# Self-Test: Swaps on a Minibinder for a Bacterial Tyrosine Phosphatase

## The target and its site

The target is a protein-tyrosine-phosphatase from Microbacteriaceae, a member of the enzyme class that removes phosphate from tyrosine; the sequence may be one domain of it.

Target sequence: MTARILIVCTGNICRSPLGEQLLRENLRNAGIDAVVTSAGTHAMTGSAMTPEAAALSTQYGASNTEHVARQLTEKLIADADLVLAATRDHRRDVVTLLPKATRYTFTLNQFARLVAPAKAEDFAADTSRADAQTGLDFPAFVASVASTRGLHPSPNPPTLDDVEDPYRQPAAVYDRAAAAINASVTTITAALIAAGA

The binder is an 81-residue helical minibinder. Each swap below is made on the incumbent, meaning the best design so far.

Starting binder sequence: GSNLSPEELEKLRAVARKLVRGVNRGKYTKDAQLKAVLKVLEKAVKNDKDADEDYLFALELGKERARERIAENKKKAKKAQ

Backbone model:
Amino acid sequence: MTARILIVCTGNICRSPLGEQLLRENLRNAGIDAVVTSAGTHAMTGSAMTPEAAALSTQYGASNTEHVARQLTEKLIADADLVLAATRDHRRDVVTLLPKATRYTFTLNQFARLVAPAKAEDFAADTSRADAQTGLDFPAFVASVASTRGLHPSPNPPTLDDVEDPYRQPAAVYDRAAAAINASVTTITAALIAAGA
Amino acid sequence: GSNLSPEELEKLRAVARKLVRGVNRGKYTKDAQLKAVLKVLEKAVKNDKDADEDYLFALELGKERARERIAENKKKAKKAQ
Repeated sequence: MTARILIVCTGNICRSPLGEQLLRENLRNAGIDAVVTSAGTHAMTGSAMTPEAAALSTQYGASNTEHVARQLTEKLIADADLVLAATRDHRRDVVTLLPKATRYTFTLNQFARLVAPAKAEDFAADTSRADAQTGLDFPAFVASVASTRGLHPSPNPPTLDDVEDPYRQPAAVYDRAAAAINASVTTITAALIAAGA
Repeated sequence: GSNLSPEELEKLRAVARKLVRGVNRGKYTKDAQLKAVLKVLEKAVKNDKDADEDYLFALELGKERARERIAENKKKAKKAQ
């Protein structure tokens, strides 16, 4: 089955389209069947990625395809199997629009931390592996990750789960945000390979 | 607020997390076990309303799964009549 992943930030011009492009490319390279999209909680609807974000997407090896910013809606959340928010505030906004989405909505950094190899054993025996002959049941995998959320202490400081907002900031802020997104995308991709996606 | 000391709250959190892991892994199969687990998780949520939101969410999911297992057991027992 095709994994449907939605990435969310504020304007949908920096963090979420960068995450979208990097994750899409990583999953494609791994042979994982996925549809990765993005949206903004207060989108600059119709706008392209900032030049800085587009350059970083190319630098990290993704296609710099045309991007058109769009507003986050309840339907976009409902159609996703996994929602990855740039920050804890964005995660809260998603859940506010659709409370049932709590079960499949995480911050990008949080989800990467929860699926990292050191923690994979905590959910490996869960329902996500009930039928190895058909490959990974992606919704069940996401549900199993959700059930580990809160079973370990949260990061200290909790802002470690937030990707910095680079909009209208110096190049150094853009570089840090992109590195964090790329690190999380890489971890998530490795976890999906290990789970048999 | 909570009537529990900080030490008592940490012990309750440790127990609650262990019980949720057990529910998630299917450790508890009998109704009496599942009901005992539910009682502890309900107490943990009630006494720790200001706890980390991810922790409280994990407890709510654990309670839901335990209730679902009890419902499944009732269906199996009725079918076996």

All structures here are modelled, and every verdict on binding comes from computation, not from the bench.

The modelled site on the target combines helix residues (R91, R92, T102, Q110, A146, S147, D161) with a loop running from R149 to S154. It is rich in arginine, so it carries much positive charge, and the loop offers backbone groups for hydrogen bonding.

In the starting model, two binder helices share the work. On helix 1, the side chains of R17, R21 and N24 hydrogen-bond to the backbone of target G150, L151 and S147, while V20 packs against L151. On helix 3, E53, D54 and E64 form salt bridges with target arginines, and F57, A58 and L61 supply packing. Just before that helix, D52 hydrogen-bonds to target S154.

## D54->W with E64->Q

Q: In the incumbent, binder D54 forms salt bridges with target R91 and R149, hydrogen-bonds to Q110 and packs on R149. Binder E64 pairs with target R103. The mutant makes both residues uncharged. What is the expected binding outcome of D54->W with E64->Q?

A: Probably strongly diminished binding, so the incumbent stays. The model places neither W54 nor Q64 with confidence. A likely reason is that both swaps remove negative charge facing target arginines; the pair cannot say which matters more.

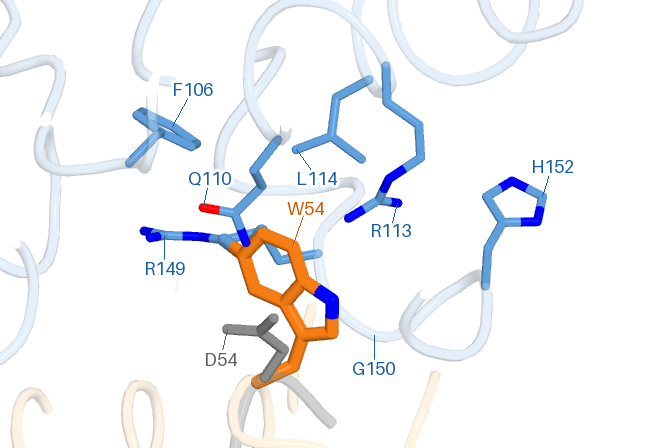
Close-up of D54->W, with the old side chain gray, the new one orange and the target's residues, including R149, G150 and Q110, blue. Dashes in these pictures mark polar contacts in a single prediction; some don't hold up in repeat predictions, and the text doesn't count them.

## D54->E, Y55->F and F57->L

Q: D54 has the contacts just described. Y55 makes only marginal contact with target G150, and F57 packs on T102, R103 and R149. Is the D54->E, Y55->F, F57->L variant worth synthesizing if the goal is a tighter predicted complex?

A: No, it is predicted to bind worse, and the incumbent is kept. None of the three new side chains has a trustworthy placement. E54 keeps the charge but is longer, and L57 loses the aromatic ring; either could plausibly contribute, and the mutant does not separate them.

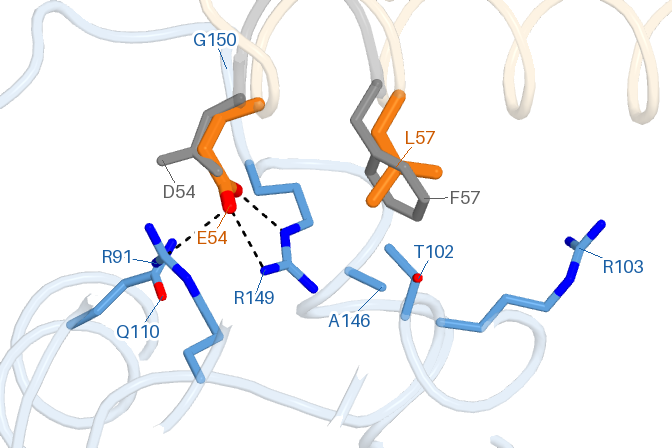
Close-up of D54->E and F57->L, with target residues including R91, Q110, T102 and R149.

## N24->L with L61->I

Q: The side chain of N24 hydrogen-bonds to the backbone of target S147, and L61 packs on R103 and A146. The mutant puts a greasy side chain at 24 and a differently branched one at 61. Does it outperform the incumbent at predicted binding?

A: No, the prediction is that it underperforms, so neither swap is carried forward. The new contacts are not modelled reliably. Leucine's side chain cannot hydrogen-bond, so losing the link to S147 is a reasonable suspect, though L61->I may share the blame.

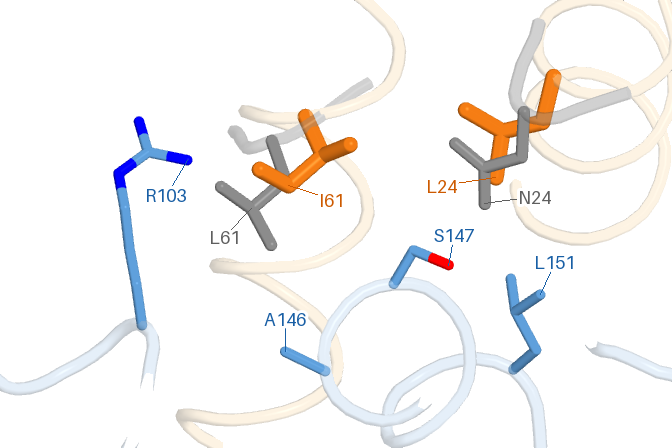
Close-up of L61->I and N24->L, with target residues R103, A146, S147 and L151.

## A58->E

Q: A58 is a small residue on helix 3 that packs on target G150. This mutant has a single swap, to a long, charged side chain. Say whether A58->E hurts or helps the binder's predicted binding to the target.

A: It hurts, and by a large margin in the prediction; A58 stays. E58 has no dependable modelled position. Since the swap is alone, the loss belongs to it, and the added bulk where alanine sits against the target is the likely cause.

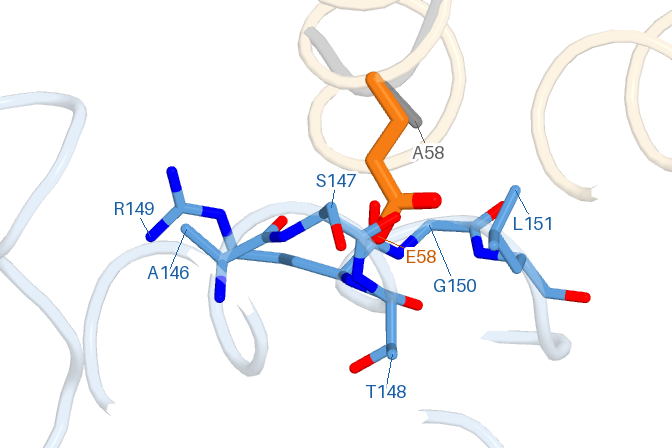
Close-up of A58->E, the variant laid onto the earlier design's pose, with target residues including A146, R149, G150 and L151.

## R17->H, F57->Q and L61->Q

Q: R17 hydrogen-bonds to the backbone of target G150 and packs on L151. F57 packs on T102, R103 and R149, and L61 on R103 and A146. In the computational model, does swapping all three tighten or loosen the complex?

A: It is predicted to loosen the complex, and the incumbent stands. The replacements cannot be placed confidently. Two hydrophobic side chains become polar, which probably weakens packing, but the change at R17 came along too, so no one swap can be singled out.

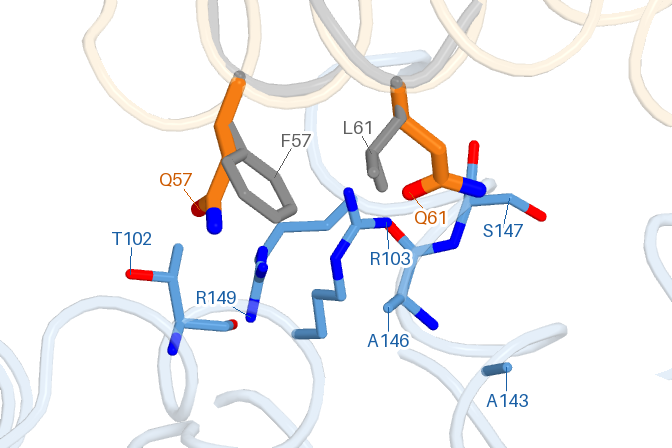
Close-up of F57->Q and L61->Q, the variant laid onto the earlier design's pose, with target residues including T102, R103, A146 and R149.

## N24->Q with L61->N

Q: The same two positions return with different chemistry. N24 still hydrogen-bonds to the backbone of target S147, and L61 still packs on R103 and A146. Would you expect N24->Q with L61->N to loosen this binder's hold on the target?

A: No, the prediction is that it tightens it. This mutant becomes the incumbent, carrying Q24 and N61. Q24 keeps the hydrogen bond to the S147 backbone, and N61 trades packing for a hydrogen bond to R103. Elsewhere, R17 now also packs on P153, and E53 gains a salt bridge with R149. The added polar contacts may explain the gain, but the two swaps are not separated.

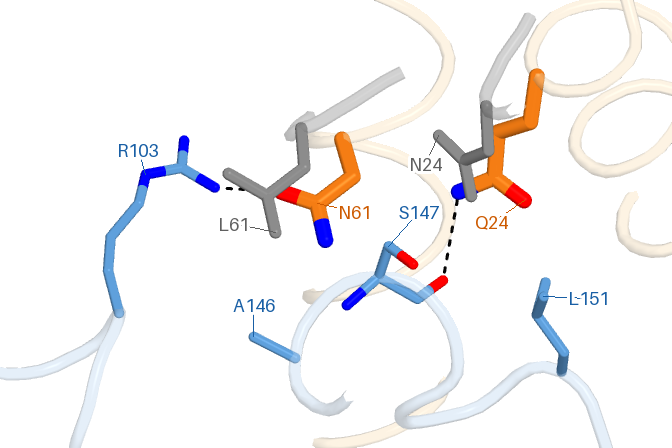
Close-up of L61->N and N24->Q, with target residues R103, A146, S147 and L151.

## D54->R, F57->I and E64->D

Q: In the new incumbent, D54 keeps its salt bridges with target R91 and R149 and its bond to Q110, though it also lies near the like-charged D161. F57 packs on T102, A146 and R149, and E64 pairs with R103. What is the expected binding outcome of this triple swap?

A: Probably much diminished binding; nothing is carried forward. No new side chain is confidently positioned. R54 would put positive charge among target arginines, a likely source of repulsion, even with D161 nearby. The changes at 57 and 64 may add to the loss.

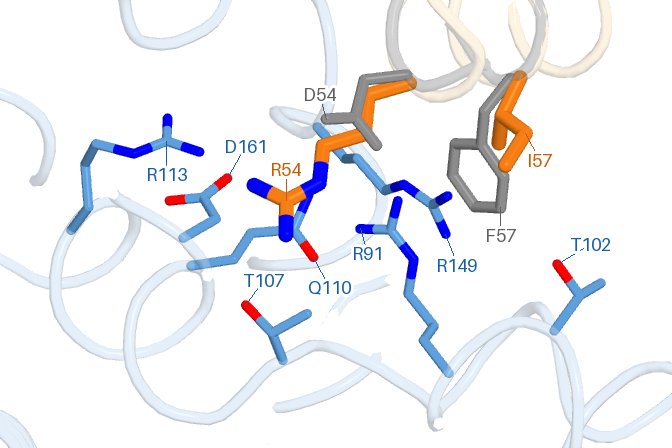
Close-up of D54->R and F57->I, the variant laid onto the earlier design's pose, with target residues including R91, Q110, R149 and D161.

## N61->L, I70->L and K79->A

Q: N61 hydrogen-bonds to target R103, while I70 and K79 have no steady contact with the target. One swap restores the starting residue at 61. Is this variant worth synthesizing if the goal is a stronger predicted hold?

A: Probably not; predicted binding looks about unchanged, and the incumbent keeps N61, I70 and K79. L61 only grazes R103, A146 and S147, and the other two positions still touch nothing steadily. Losing the N61 hydrogen bond without a clear penalty suggests that it contributes little, unless the distant swaps mask a cost.

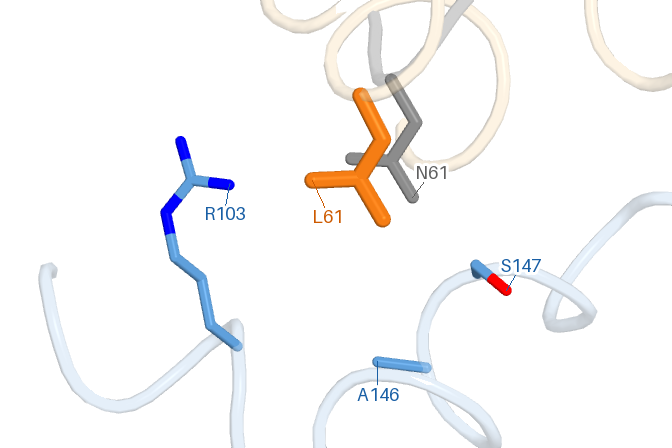
Close-up of N61->L, with target residues R103, A146 and S147.

## E53->Q

Q: E53 forms salt bridges with target R91, R92 and R149. The single swap to glutamine keeps nearly the same size but removes the charge. Does E53->Q outperform the incumbent at predicted binding?

A: No, it is predicted to underperform badly, and E53 remains. Q53 gets no reliable pose. With shape nearly preserved and no other swap present, the lost negative charge opposite three arginines is the probable reason.

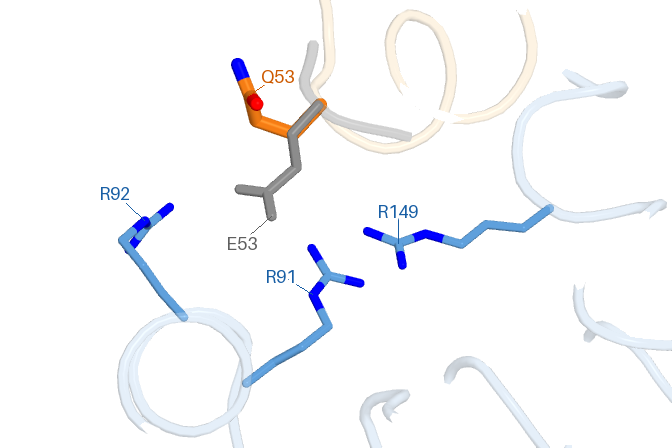
Close-up of E53->Q, the variant laid onto the earlier design's pose, with target residues R91, R92 and R149.

## F57->D with E64->K

Q: F57 packs on target T102, A146 and R149, and E64 forms a salt bridge with R103. The mutant puts an acid at 57 and a base at 64. Say whether this pair hurts or helps predicted binding.

A: It hurts, with a large predicted loss, so both swaps are dropped. Neither new side chain is modelled with confidence. D57 gives up the aromatic packing, and K64 would face R103 with like charge; either could be responsible.

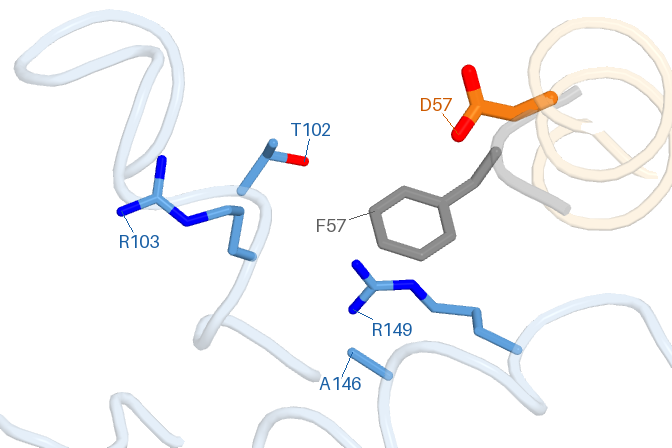
Close-up of F57->D, with target residues T102, R103, A146 and R149.

## A32->S

Q: A32 sits on helix 2 and has no steady contact with the target. The lone swap adds a small hydroxyl group. In the computational model, does A32->S tighten or loosen the complex?

A: It is predicted to tighten the complex, and S32 joins the incumbent. S32 makes no steady target contact either, so the contacts do not explain the gain. An indirect effect through the binder itself is possible but not shown.

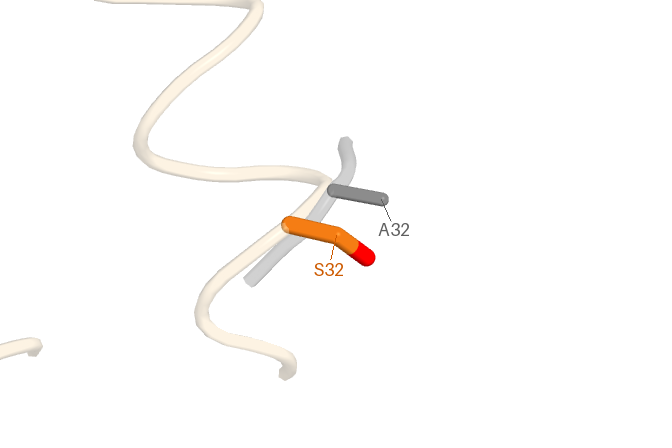
Close-up of A32->S, where no target residue is close enough to be drawn.

## F57->M

Q: F57 still packs on target T102, A146 and R149. Methionine is also large and hydrophobic, but it has no ring, and here it is the only swap. Would you expect F57->M to loosen this binder's hold on the target?

A: Yes, it is predicted to loosen it greatly, and F57 stays. M57 cannot be placed with confidence. Because hydrophobic character is retained, the loss points to the aromatic ring itself as the valuable feature.

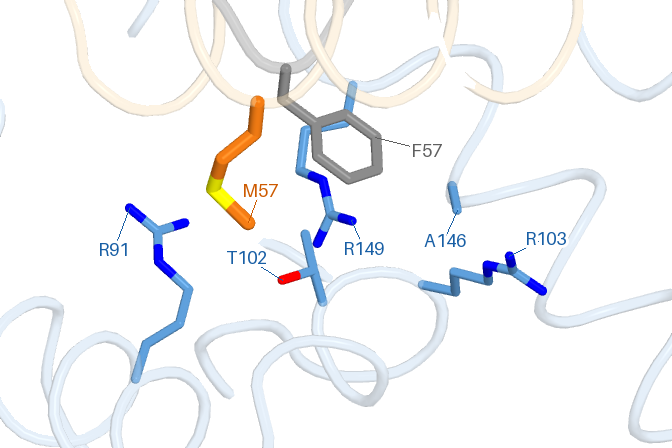
Close-up of F57->M, with target residues R91, T102, R103, A146 and R149.

## R17->I

Q: The side chain of R17 hydrogen-bonds to the backbone of target G150 and packs on L151 and P153. Isoleucine could offer packing alone. What is the expected binding outcome of R17->I?

A: Probably greatly diminished binding, so R17 is retained. I17 has no secure modelled placement. Isoleucine's side chain cannot hydrogen-bond, so the lost bond to G150 is the likely reason that hydrophobic character does not suffice.

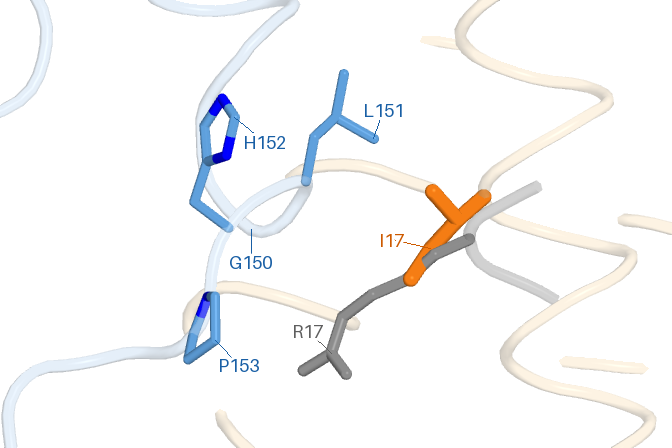
Close-up of R17->I, with target residues G150, L151, H152 and P153.

## R21->H, D54->F and A58->Q

Q: R21 now pairs with target D122 and packs on L151. D54 holds R91 and R149 and hydrogen-bonds to Q110 and S154, with D161 still nearby. A58 packs on G150 and L151. Is the triple variant worth synthesizing if the goal is a tighter predicted complex?

A: No, it probably binds far worse, and the incumbent is unchanged. All three replacements lack a confident position. F54 removes a charge that faces arginines, and Q58 adds bulk; both fit the loss, but the swaps cannot be ranked.

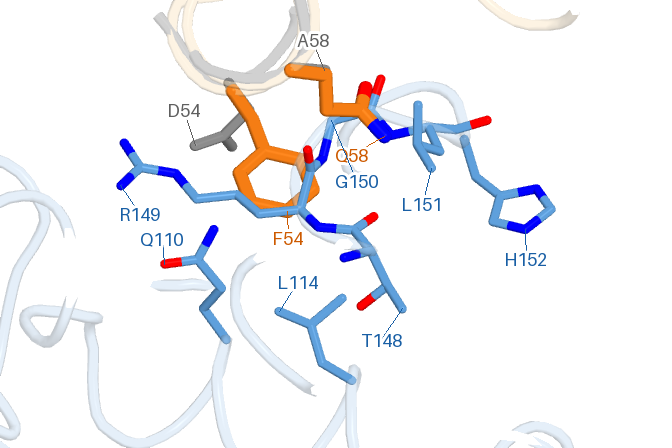
Close-up of D54->F and A58->Q, the variant laid onto the earlier design's pose, with target residues including Q110, R149, G150 and L151.

## S5->T

Q: S5 lies in a loop near the start of the binder, without steady target contact. Threonine keeps the hydroxyl and adds a methyl group. Does S5->T outperform the incumbent at predicted binding?

A: No, the two are predicted to perform about alike, and S5 is kept. T5 makes no steady contact either, which fits a small change away from the interface.

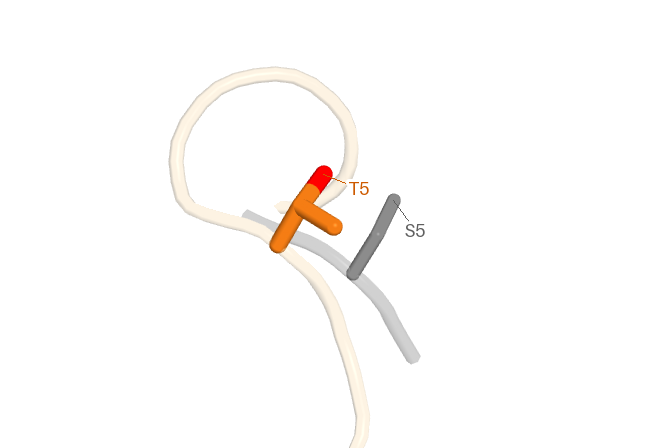
Close-up of S5->T, where no target residue is close enough to be drawn.

## Q33->E, V40->A and K75->R

Q: Q33 and V40 are on helix 2 and K75 is on helix 3; none has steady contact with the target. Say whether this triple swap hurts or helps predicted binding.

A: It is predicted to help, and E33, A40 and R75 are carried forward. None of them gains a steady target contact, so the contacts offer no explanation, and the three swaps cannot be credited separately.

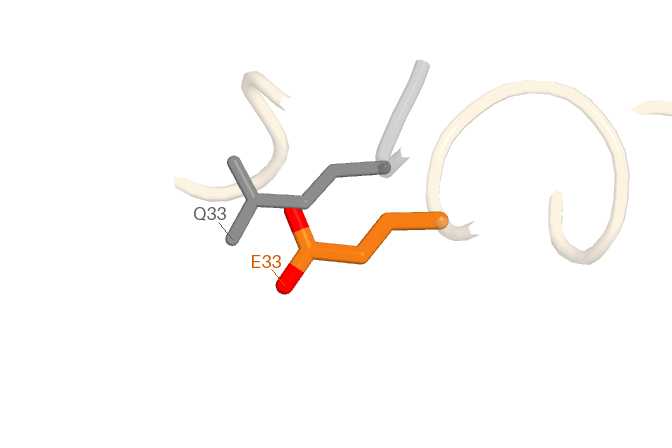
Close-up of Q33->E, where no target residue is close enough to be drawn.

## The design that results

The last mutant is the overall best, predicted to bind far better than the start. It carries N24->Q, A32->S, Q33->E, V40->A, L61->N and K75->R.

Final binder sequence: GSNLSPEELEKLRAVARKLVRGVQRGKYTKDSELKAVLKALEKAVKNDKDADEDYLFALENGKERARERIAENKRKAKKAQ

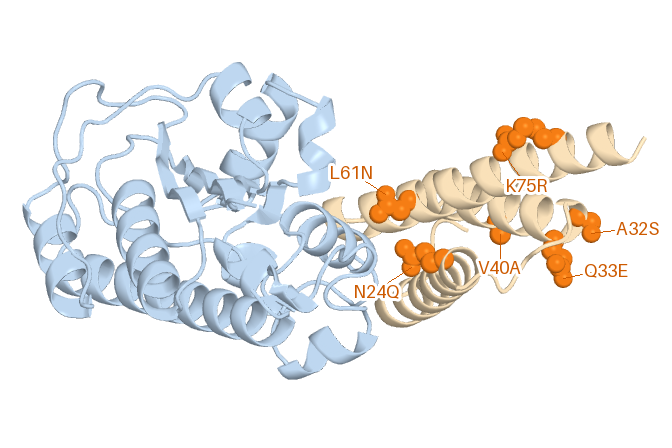
The whole final complex, with the target pale blue, the binder pale orange and the side chains that differ from the start shown as orange spheres.

## What this target wants from a binder

The predictions favor acids on helix 3 facing the target's arginines. E53 has the clearest support, since removing its charge alone is costly. D54 reaches R91, R149 and Q110, and every mutant that changes it is predicted to do worse, though always with other swaps; its closeness to D161 is a possible drawback.

Position 57 favors phenylalanine. Every replacement tried there accompanies a predicted loss, and methionine shows this on its own. Position 58 favors something small: glutamate alone is very costly, and glutamine appears in a losing combination.

On helix 1, the predictions favor R17, whose side chain bonds to the G150 backbone and packs on the neighboring loop. R21 probably deserves keeping, but it was tested only in company. Position 24 suits a side chain that can hydrogen-bond to the S147 backbone, as asparagine and glutamine both do.

Position 61 looks more tolerant, with asparagine and leucine nearly equivalent in the one comparison that restores leucine. E64 is less certain: its changes always came with others, and its salt bridge is absent from the final modelled interface.

What to avoid, then, is neutralizing the acids that face arginine, crowding position 58, or trading away F57's ring or R17's hydrogen bond. Swaps away from the interface can also matter in these predictions, but their contacts do not say why, so they offer candidates to test rather than a rule.